Design review of a minibinder against a Longimicrobium BIG2 domain-containing protein

A lone tryptophan sat amid the acidic side chains of the site examined on this target, a BIG2 domain-containing protein from Longimicrobium. All structures described here were modeled, and the effects on binding are estimates that no experiment has tested.

Target sequence: MFTETRKLINRAALVLAATAMLAACDDDGTGPDDHDHDEAAGLVILDQNNATVVSVNASRQVTGSLSVKAGQAKHLEVWFVAEDGDRFQPDGAEHTLDWTVANESIAVIDSHGDHMDLDGVAAGSTAVVFSILHGNHSDYDSPSIPITVTP

Starting 92-residue minibinder: SEAQERVLRFARSAIFRALNALRIYEDVEDEELIEEQREIARQVRYVKRLLAEAEEEGTEEAFRALNEERIRLAAMKENYKERAKAYYRRNR

This is the structural model for those sequences.
Amino acid sequence: MFTETRKLINRAALVLAATAMLAACDDDGTGPDDHDHDEAAGLVILDQNNATVVSVNASRQVTGSLSVKAGQAKHLEVWFVAEDGDRFQPDGAEHTLDWTVANESIAVIDSHGDHMDLDGVAAGSTAVVFSILHGNHSDYDSPSIPITVTP
Amino acid sequence: SEAQERVLRFARSAIFRALNALRIYEDVEDEELIEEQREIARQVRYVKRLLAEAEEEGTEEAFRALNEERIRLAAMKENYKERAKAYYRRNR
Repeated sequence: MFTETRKLINRAALVLAATAMLAACDDDGTGPDDHDHDEAAGLVILDQNNATVVSVNASRQVTGSLSVKAGQAKHLEVWFVAEDGDRFQPDGAEHTLDWTVANESIAVIDSHGDHMDLDGVAAGSTAVVFSILHGNHSDYDSPSIPITVTP
Repeated sequence: SEAQERVLRFARSAIFRALNALRIYEDVEDEELIEEQREIARQVRYVKRLLAEAEEEGTEEAFRALNEERIRLAAMKENYKERAKAYYRRNR
């Protein structure tokens, strides 16, 4: 029981690959470190075709929204955007991706390694906030991002 | 069925995220927050029991109950997380 509980409560252990690999690995060669950023000023959400469906700018203005049909799922990629415009994902160790959907009777979001799924549960409207956590402290919380689930 | 498989996946995810929230925000001294931690832990055990029953029995009633209670667990976790974050902000 304790071994299973430990495996279940470690958010980063089984899904670490989802947060680390998609764009942060591009190296500009300036020094020993890459452009790994822990401070977000905004975010973008990409669909499975790499089209931007949501952006949040440094003034916390939300452009776009998420949509899915009830009973369907949609692949998403969440990228945080640093002040200098670099896109990154938390490393999954000291900094972790977190999210909260306001009403899970309408929609559910889960991580699946290198991407997230938005599942439509029932027609309606809800919202999601994405965060970067550092321990029990939030380094960034997005504004509410609208979710619409269609019949 | 595909709908039943989705309910199982949503319930497992709700359990995982609730336990994670309890771990991340465990160190609180506020009596109301401590009571919410207890309520969430109890709801987690209940949803785990319902999940096992739905997997074994496969009845629509079992899946309906599981779906209702995983939604309640998610709402309890959201409320707790929001209040716990405010607590840590005040008590830094």

The binder met the target with its first and third helices. On helix 1, R17 lay against that tryptophan, target W99, while R6, R9 and F10 gathered around target D119. On helix 3, K81 and K85 paired with target D98 and D141. Each mutant was compared with the parent sequence, meaning the best design up to that point.

K77R, on helix 3, gave a better predicted binder. The lysine had only grazed target W99 and T100, whereas the arginine formed a salt bridge with target E104, probably helped by its longer reach. The binder shifted, adding hydrogen bonds from R17 to the target W99 backbone and from E78 to target T100, although K85 left target D141 and E78 drew near the like-charged target E104. K77R was carried forward.

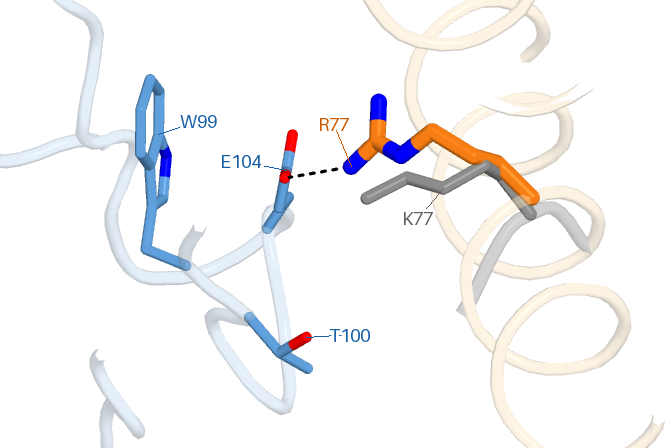
K77R beside target W99, T100 and E104, with the old side chain gray, the new one orange and target residues blue. The close-ups each come from a single predicted structure, whose polar contacts are dashed; the text goes by what most predictions agree on, which may be fewer bonds.

F10R, on helix 1, sharply decreased predicted affinity. The phenylalanine had rested against target V108, D119 and V121. The arginine paired with target D119 and still touched V121 but left V108, while binder R6 lost its bonds to target D119 and the G120 backbone. A charged group probably suited the valines poorly and competed with R6 for the aspartate.

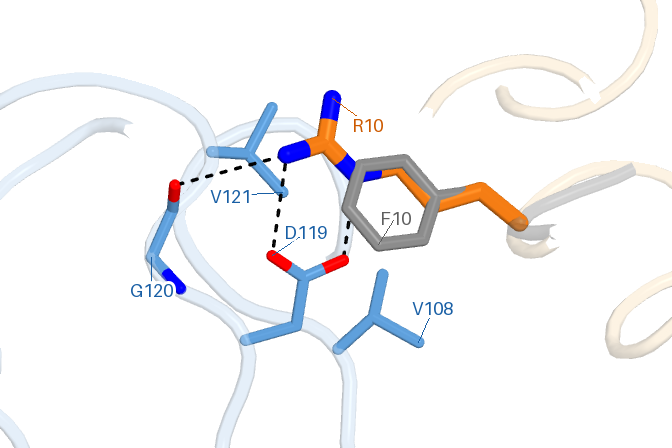
F10R with target V108, D119, G120 and V121, the old binder overlaid on the new pose.

F10R+Y25F+R92Q scored far below the parent sequence. Binder R10 again took over target D119 at the expense of R6. F25 stayed against target N136, and the change at the binder's last residue removed a contact with target H137. F10R had done comparable damage alone, so it probably accounted for most of the loss.

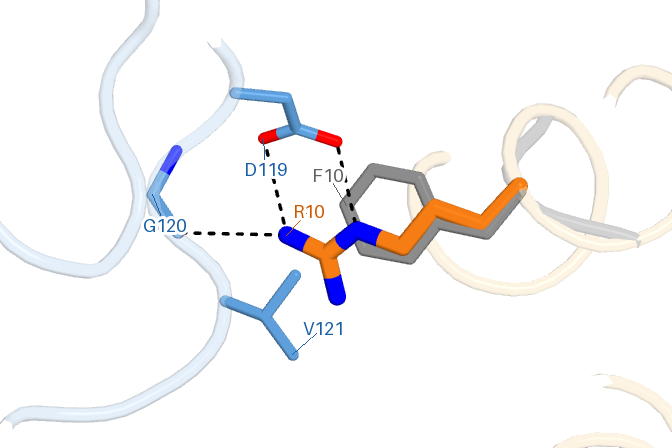
F10R with target D119, G120 and V121, the old binder overlaid on the new pose.

F10V+L19V+Y88N was predicted to be very harmful, and the binder could not be placed reliably. The changes removed the ring at position 10 that covered target V108 and V121, and the helix 3 ring that met target N136. Binder L19 had made no lasting contact. Losing aromatic surface at both ends of the interface was a plausible cause, though no single change could be blamed.

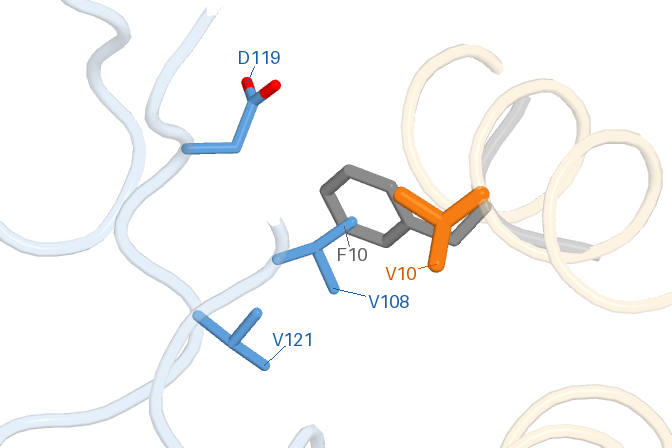
F10V overlaid on the earlier pose, with target V108, D119 and V121.

Y25F alone made a poorer predicted binder. Either ring on helix 1 lay against target N136, and the shifted binder even regained the salt bridge from K85 to target D141. The contacts did not explain why losing the hydroxyl was costly.

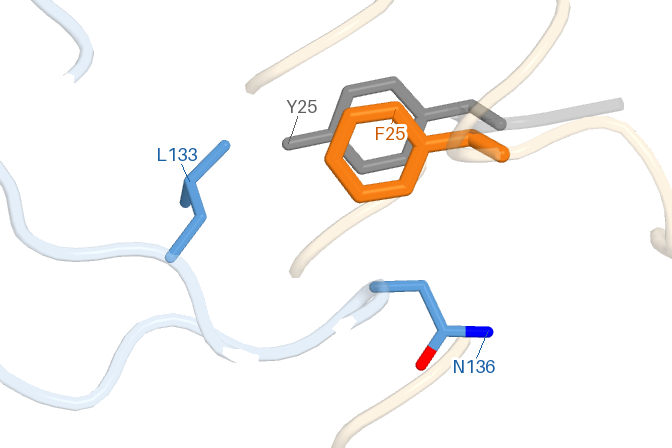
Y25F beside target L133 and N136.

K48S was predicted to be harmless but no improvement. Neither side chain at this helix 2 position engaged the target consistently. The salt bridge from binder K85 to target D141 returned without evident benefit, and the parent sequence stood.

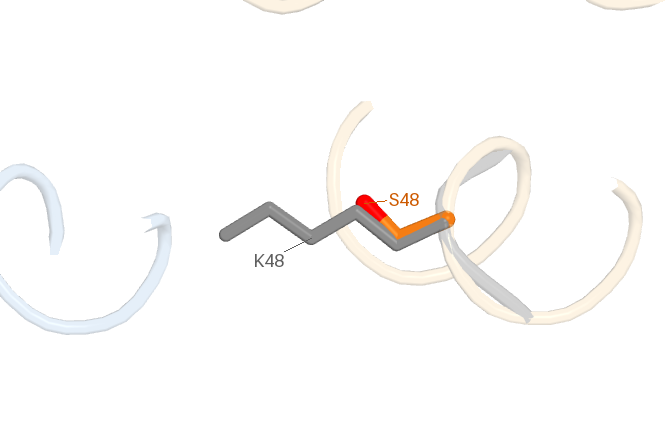
K48S, the old binder overlaid on the new pose, with no target residue near enough to draw.

With R17K, on helix 1, predicted affinity held about level. The lysine kept the contact with target W99 and the salt bridge to E104, added one to target D110, and hydrogen-bonded to the target backbone at I109 instead of W99. Binder E78 moved away from target T100 and E104. Either long, positive side chain seemed to suit these acidic surroundings, and the change was not kept.

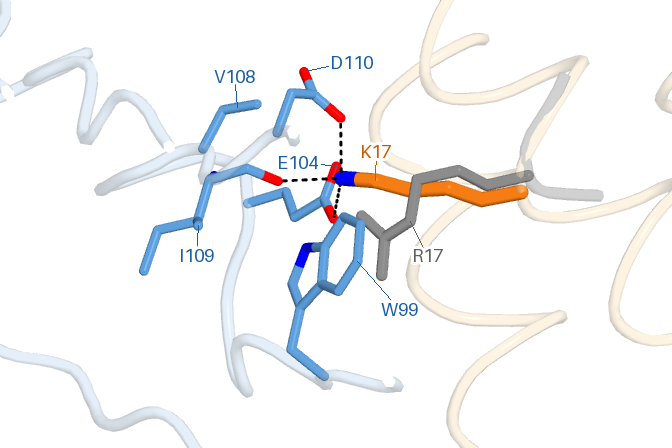
R17K among target W99, E104, V108, I109 and D110.

R6Q produced a much poorer predicted binder. Near the start of helix 1, the arginine had paired with target D119 and hydrogen-bonded to the target backbone at G71 and G120. Glutamine kept only the bond to target G71. This suggested that the position needed the charge and reach of arginine, beyond a simple hydrogen-bond donor.

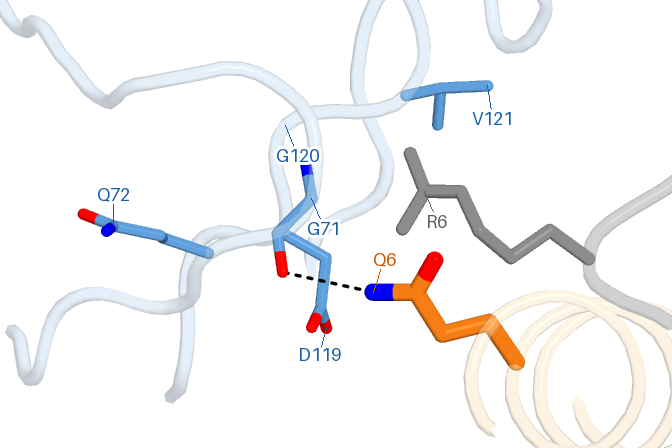
R6Q beside target G71, Q72, D119, G120 and V121.

F10Y+F16S+Y25F scored about even with the parent sequence and was set aside. Y10 stayed against target V108 and D119, giving up target V121 but hydrogen-bonding to the aspartate. Position 16 had no regular partner, and F25 remained on target N136. Binder R17 and R77 switched from target E104 to D98, and binder R9 replaced S13 at target D110. An aromatic ring at position 10 apparently preserved what mattered, and something in the combination offset the cost of Y25F.

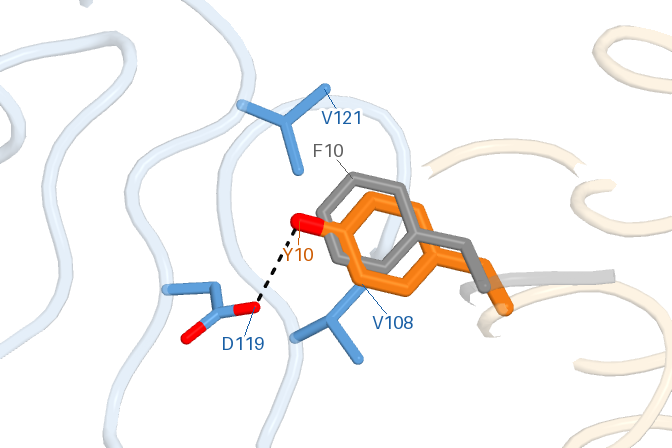
F10Y against target V108, D119 and V121.

Predicted affinity decreased with R12P. Neither residue made a persistent target contact, yet the binder moved. Proline lacks the backbone hydrogen that a helix relies on, so it may have distorted helix 1 between F10 and S13.

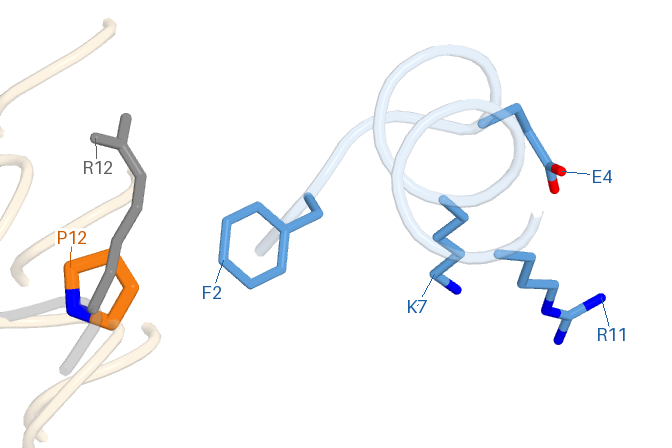
R12P with target F2, E4, K7 and R11.

K81E, on helix 3, was predicted to be severely harmful, leaving no dependable model of the complex. The lysine had formed a salt bridge with target D98 and hydrogen bonds with target T100 and the W99 backbone. Glutamate would put a negative charge beside that aspartate, presumably turning attraction into repulsion.

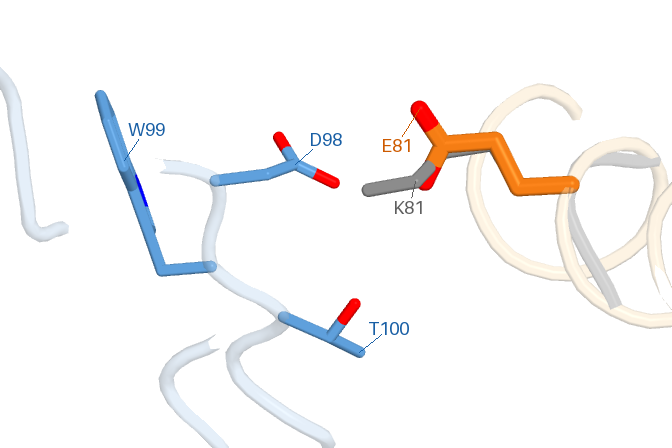
K81E overlaid on the earlier pose, with target D98, W99 and T100.

F16I+K81R+R92Y scored below the parent sequence. R81 kept the salt bridge to target D98 but exchanged the hydrogen bonds to target W99 and T100 for one to S131. Y92 lost touch with target H137, and I16 found no stable partner. Among other rearrangements, binder R6 lost its hydrogen bond to target G71, and R77 moved from target E104 to D98. The cost could not be assigned to one change.

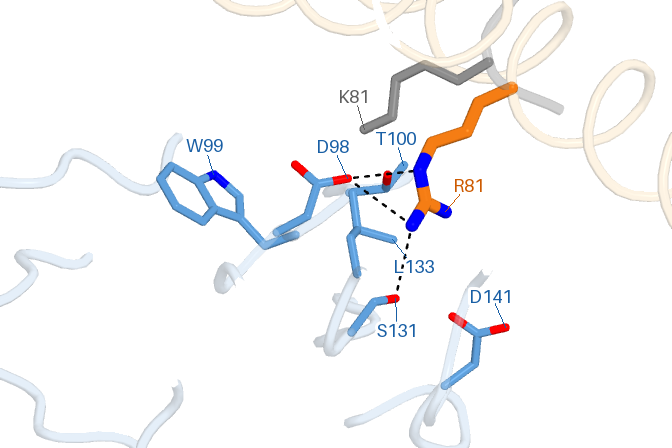
K81R among target D98, W99, T100, S131, L133 and D141.

R6L+Y25R+E55N was a far poorer predicted binder, with no trustworthy placement on the target. Leucine could not reproduce the polar bonds from R6 to target G71, D119 and G120, a likely cause given the result for R6Q. Removing the ring beside target N136 may have added to the loss, while E55, on helix 2, had lain outside the interface.

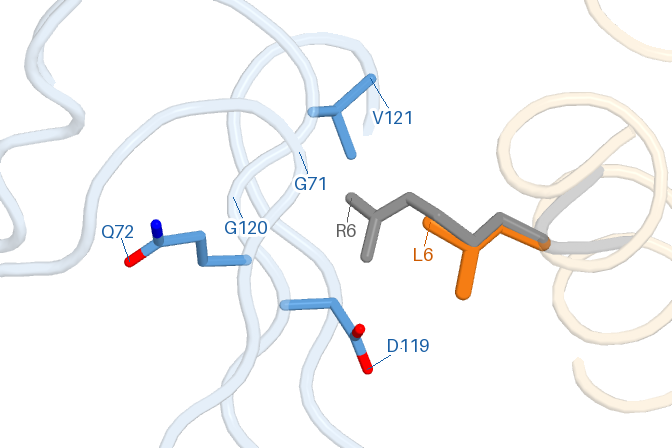
R6L overlaid on the earlier pose, with target G71, Q72, D119, G120 and V121.

R12Y left predicted affinity essentially unchanged and was not adopted. Like arginine, tyrosine made no sustained target contact, though binder K85 regained target D141. Tolerance of this bulky ring supported the idea that proline had hurt through the helix backbone.

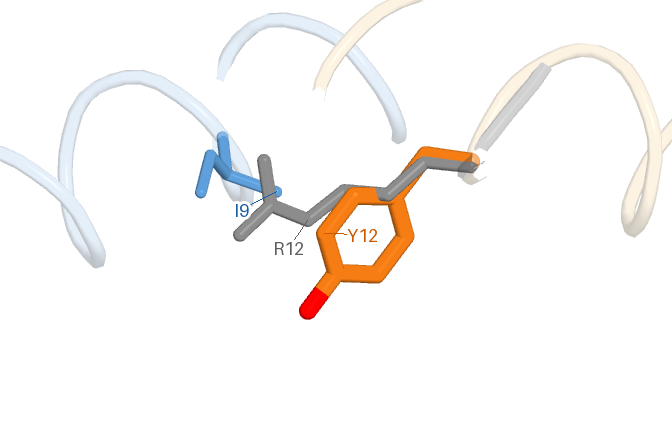
R12Y near target I9, the old binder overlaid on the new pose.

S13I+F16S+E78A was predicted to be helpful. On helix 1, I13 traded the serine's hydrogen bond to target D110 for packing against target V108 and D110, extending the nonpolar surface beside binder F10. S16 remained without a regular contact. On helix 3, A78 gave up a hydrogen bond to target T100 but removed the negative charge near target E104. Binder R17 and R77 moved from target E104 to D98, K85 regained target D141, and K81 lost its bond to the target W99 backbone. Better packing and less repulsion were both plausible reasons, but neither was isolated. All three changes entered the parent sequence.

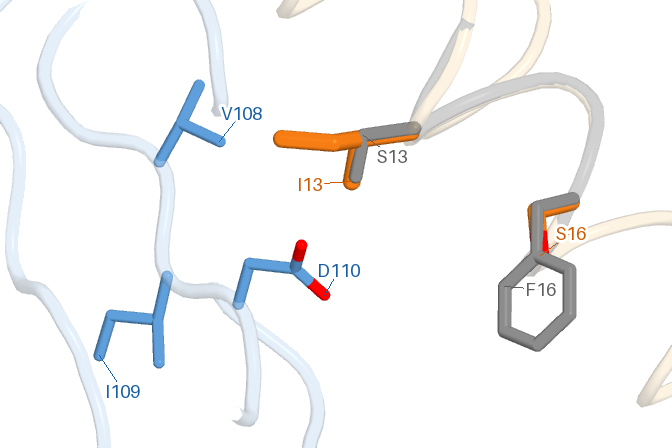
S13I and F16S with target V108, I109 and D110, the old binder overlaid on the new pose.

N20L+K81R+R90Q scored about the same as this new parent sequence and was not retained. R81 bridged target D98 and D141, and hydrogen-bonded to target S131 and S138 in place of T100. L20 lost a glancing contact with target D98, and position 90 stayed off the interface. Binder R9 also reached target D110, and R77 reached target T100. The added polar contacts brought no net gain, perhaps because such groups also bond well to water.

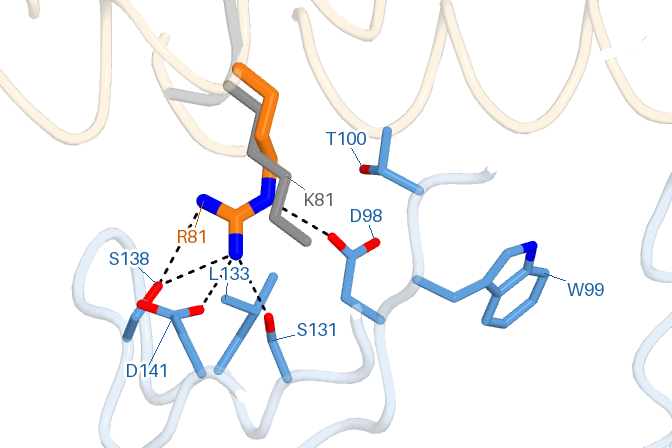
K81R among target D98, T100, S131, S138 and D141.

R9E+R17M+Y25W decreased predicted affinity steeply, and the binder's position became uncertain. On helix 1, R9 had paired with target D119, R17 had engaged target D98 and W99, and Y25 had touched target N136. Reversing one positive charge and removing another probably spoiled the match to the acidic surface, although the larger ring could also have contributed.

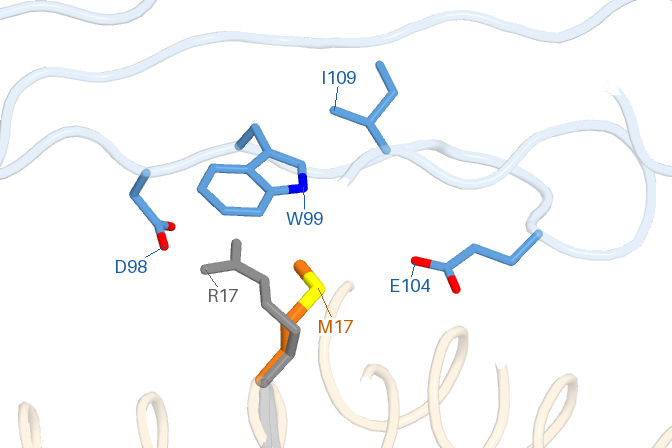
R17M overlaid on the earlier pose, with target D98, W99, E104 and I109.

The best design overall carried S13I+F16S+K77R+E78A. It was a far better predicted binder than the starting design, and its interface was modeled with confidence.

Final sequence: SEAQERVLRFARIAISRALNALRIYEDVEDEELIEEQREIARQVRYVKRLLAEAEEEGTEEAFRALNEERIRLAAMRANYKERAKAYYRRNR

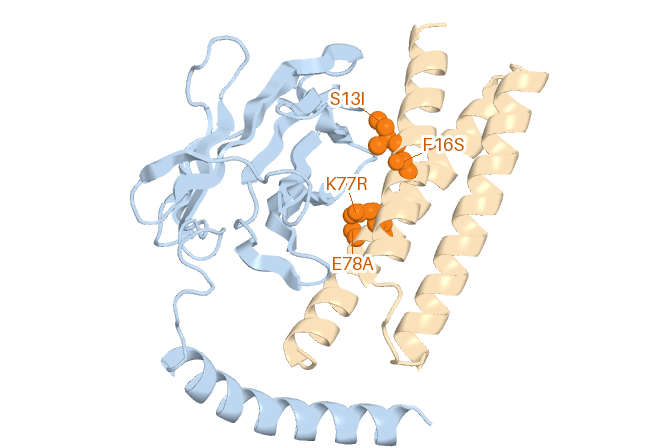
The final complex, with the target pale blue, the binder pale orange and side chains that differ from the start as orange spheres.

The predictions favored a positively charged binder face with a compact nonpolar patch. The clearest preferences were arginine at position 6 for target D119 and the nearby backbone, an aromatic ring at 10 over target V108, and a positive side chain at 81 for target D98. Arginine was preferred to lysine at 77, while either served at 17 beside target W99. Tyrosine was preferred to phenylalanine at 25, against target N136. Isoleucine at 13 and alanine at 78 were favored as part of a set with serine at 16.

The predictions argued against acidic residues facing the target's aspartates, a neutral replacement for R6, arginine at position 10, and proline within helix 1. Binder positions 12 and 48 accepted tyrosine and serine, respectively, with little effect. Extra salt bridges alone were a poor guide, since the one from binder K85 to target D141 appeared in better, unchanged and poorer predicted binders alike.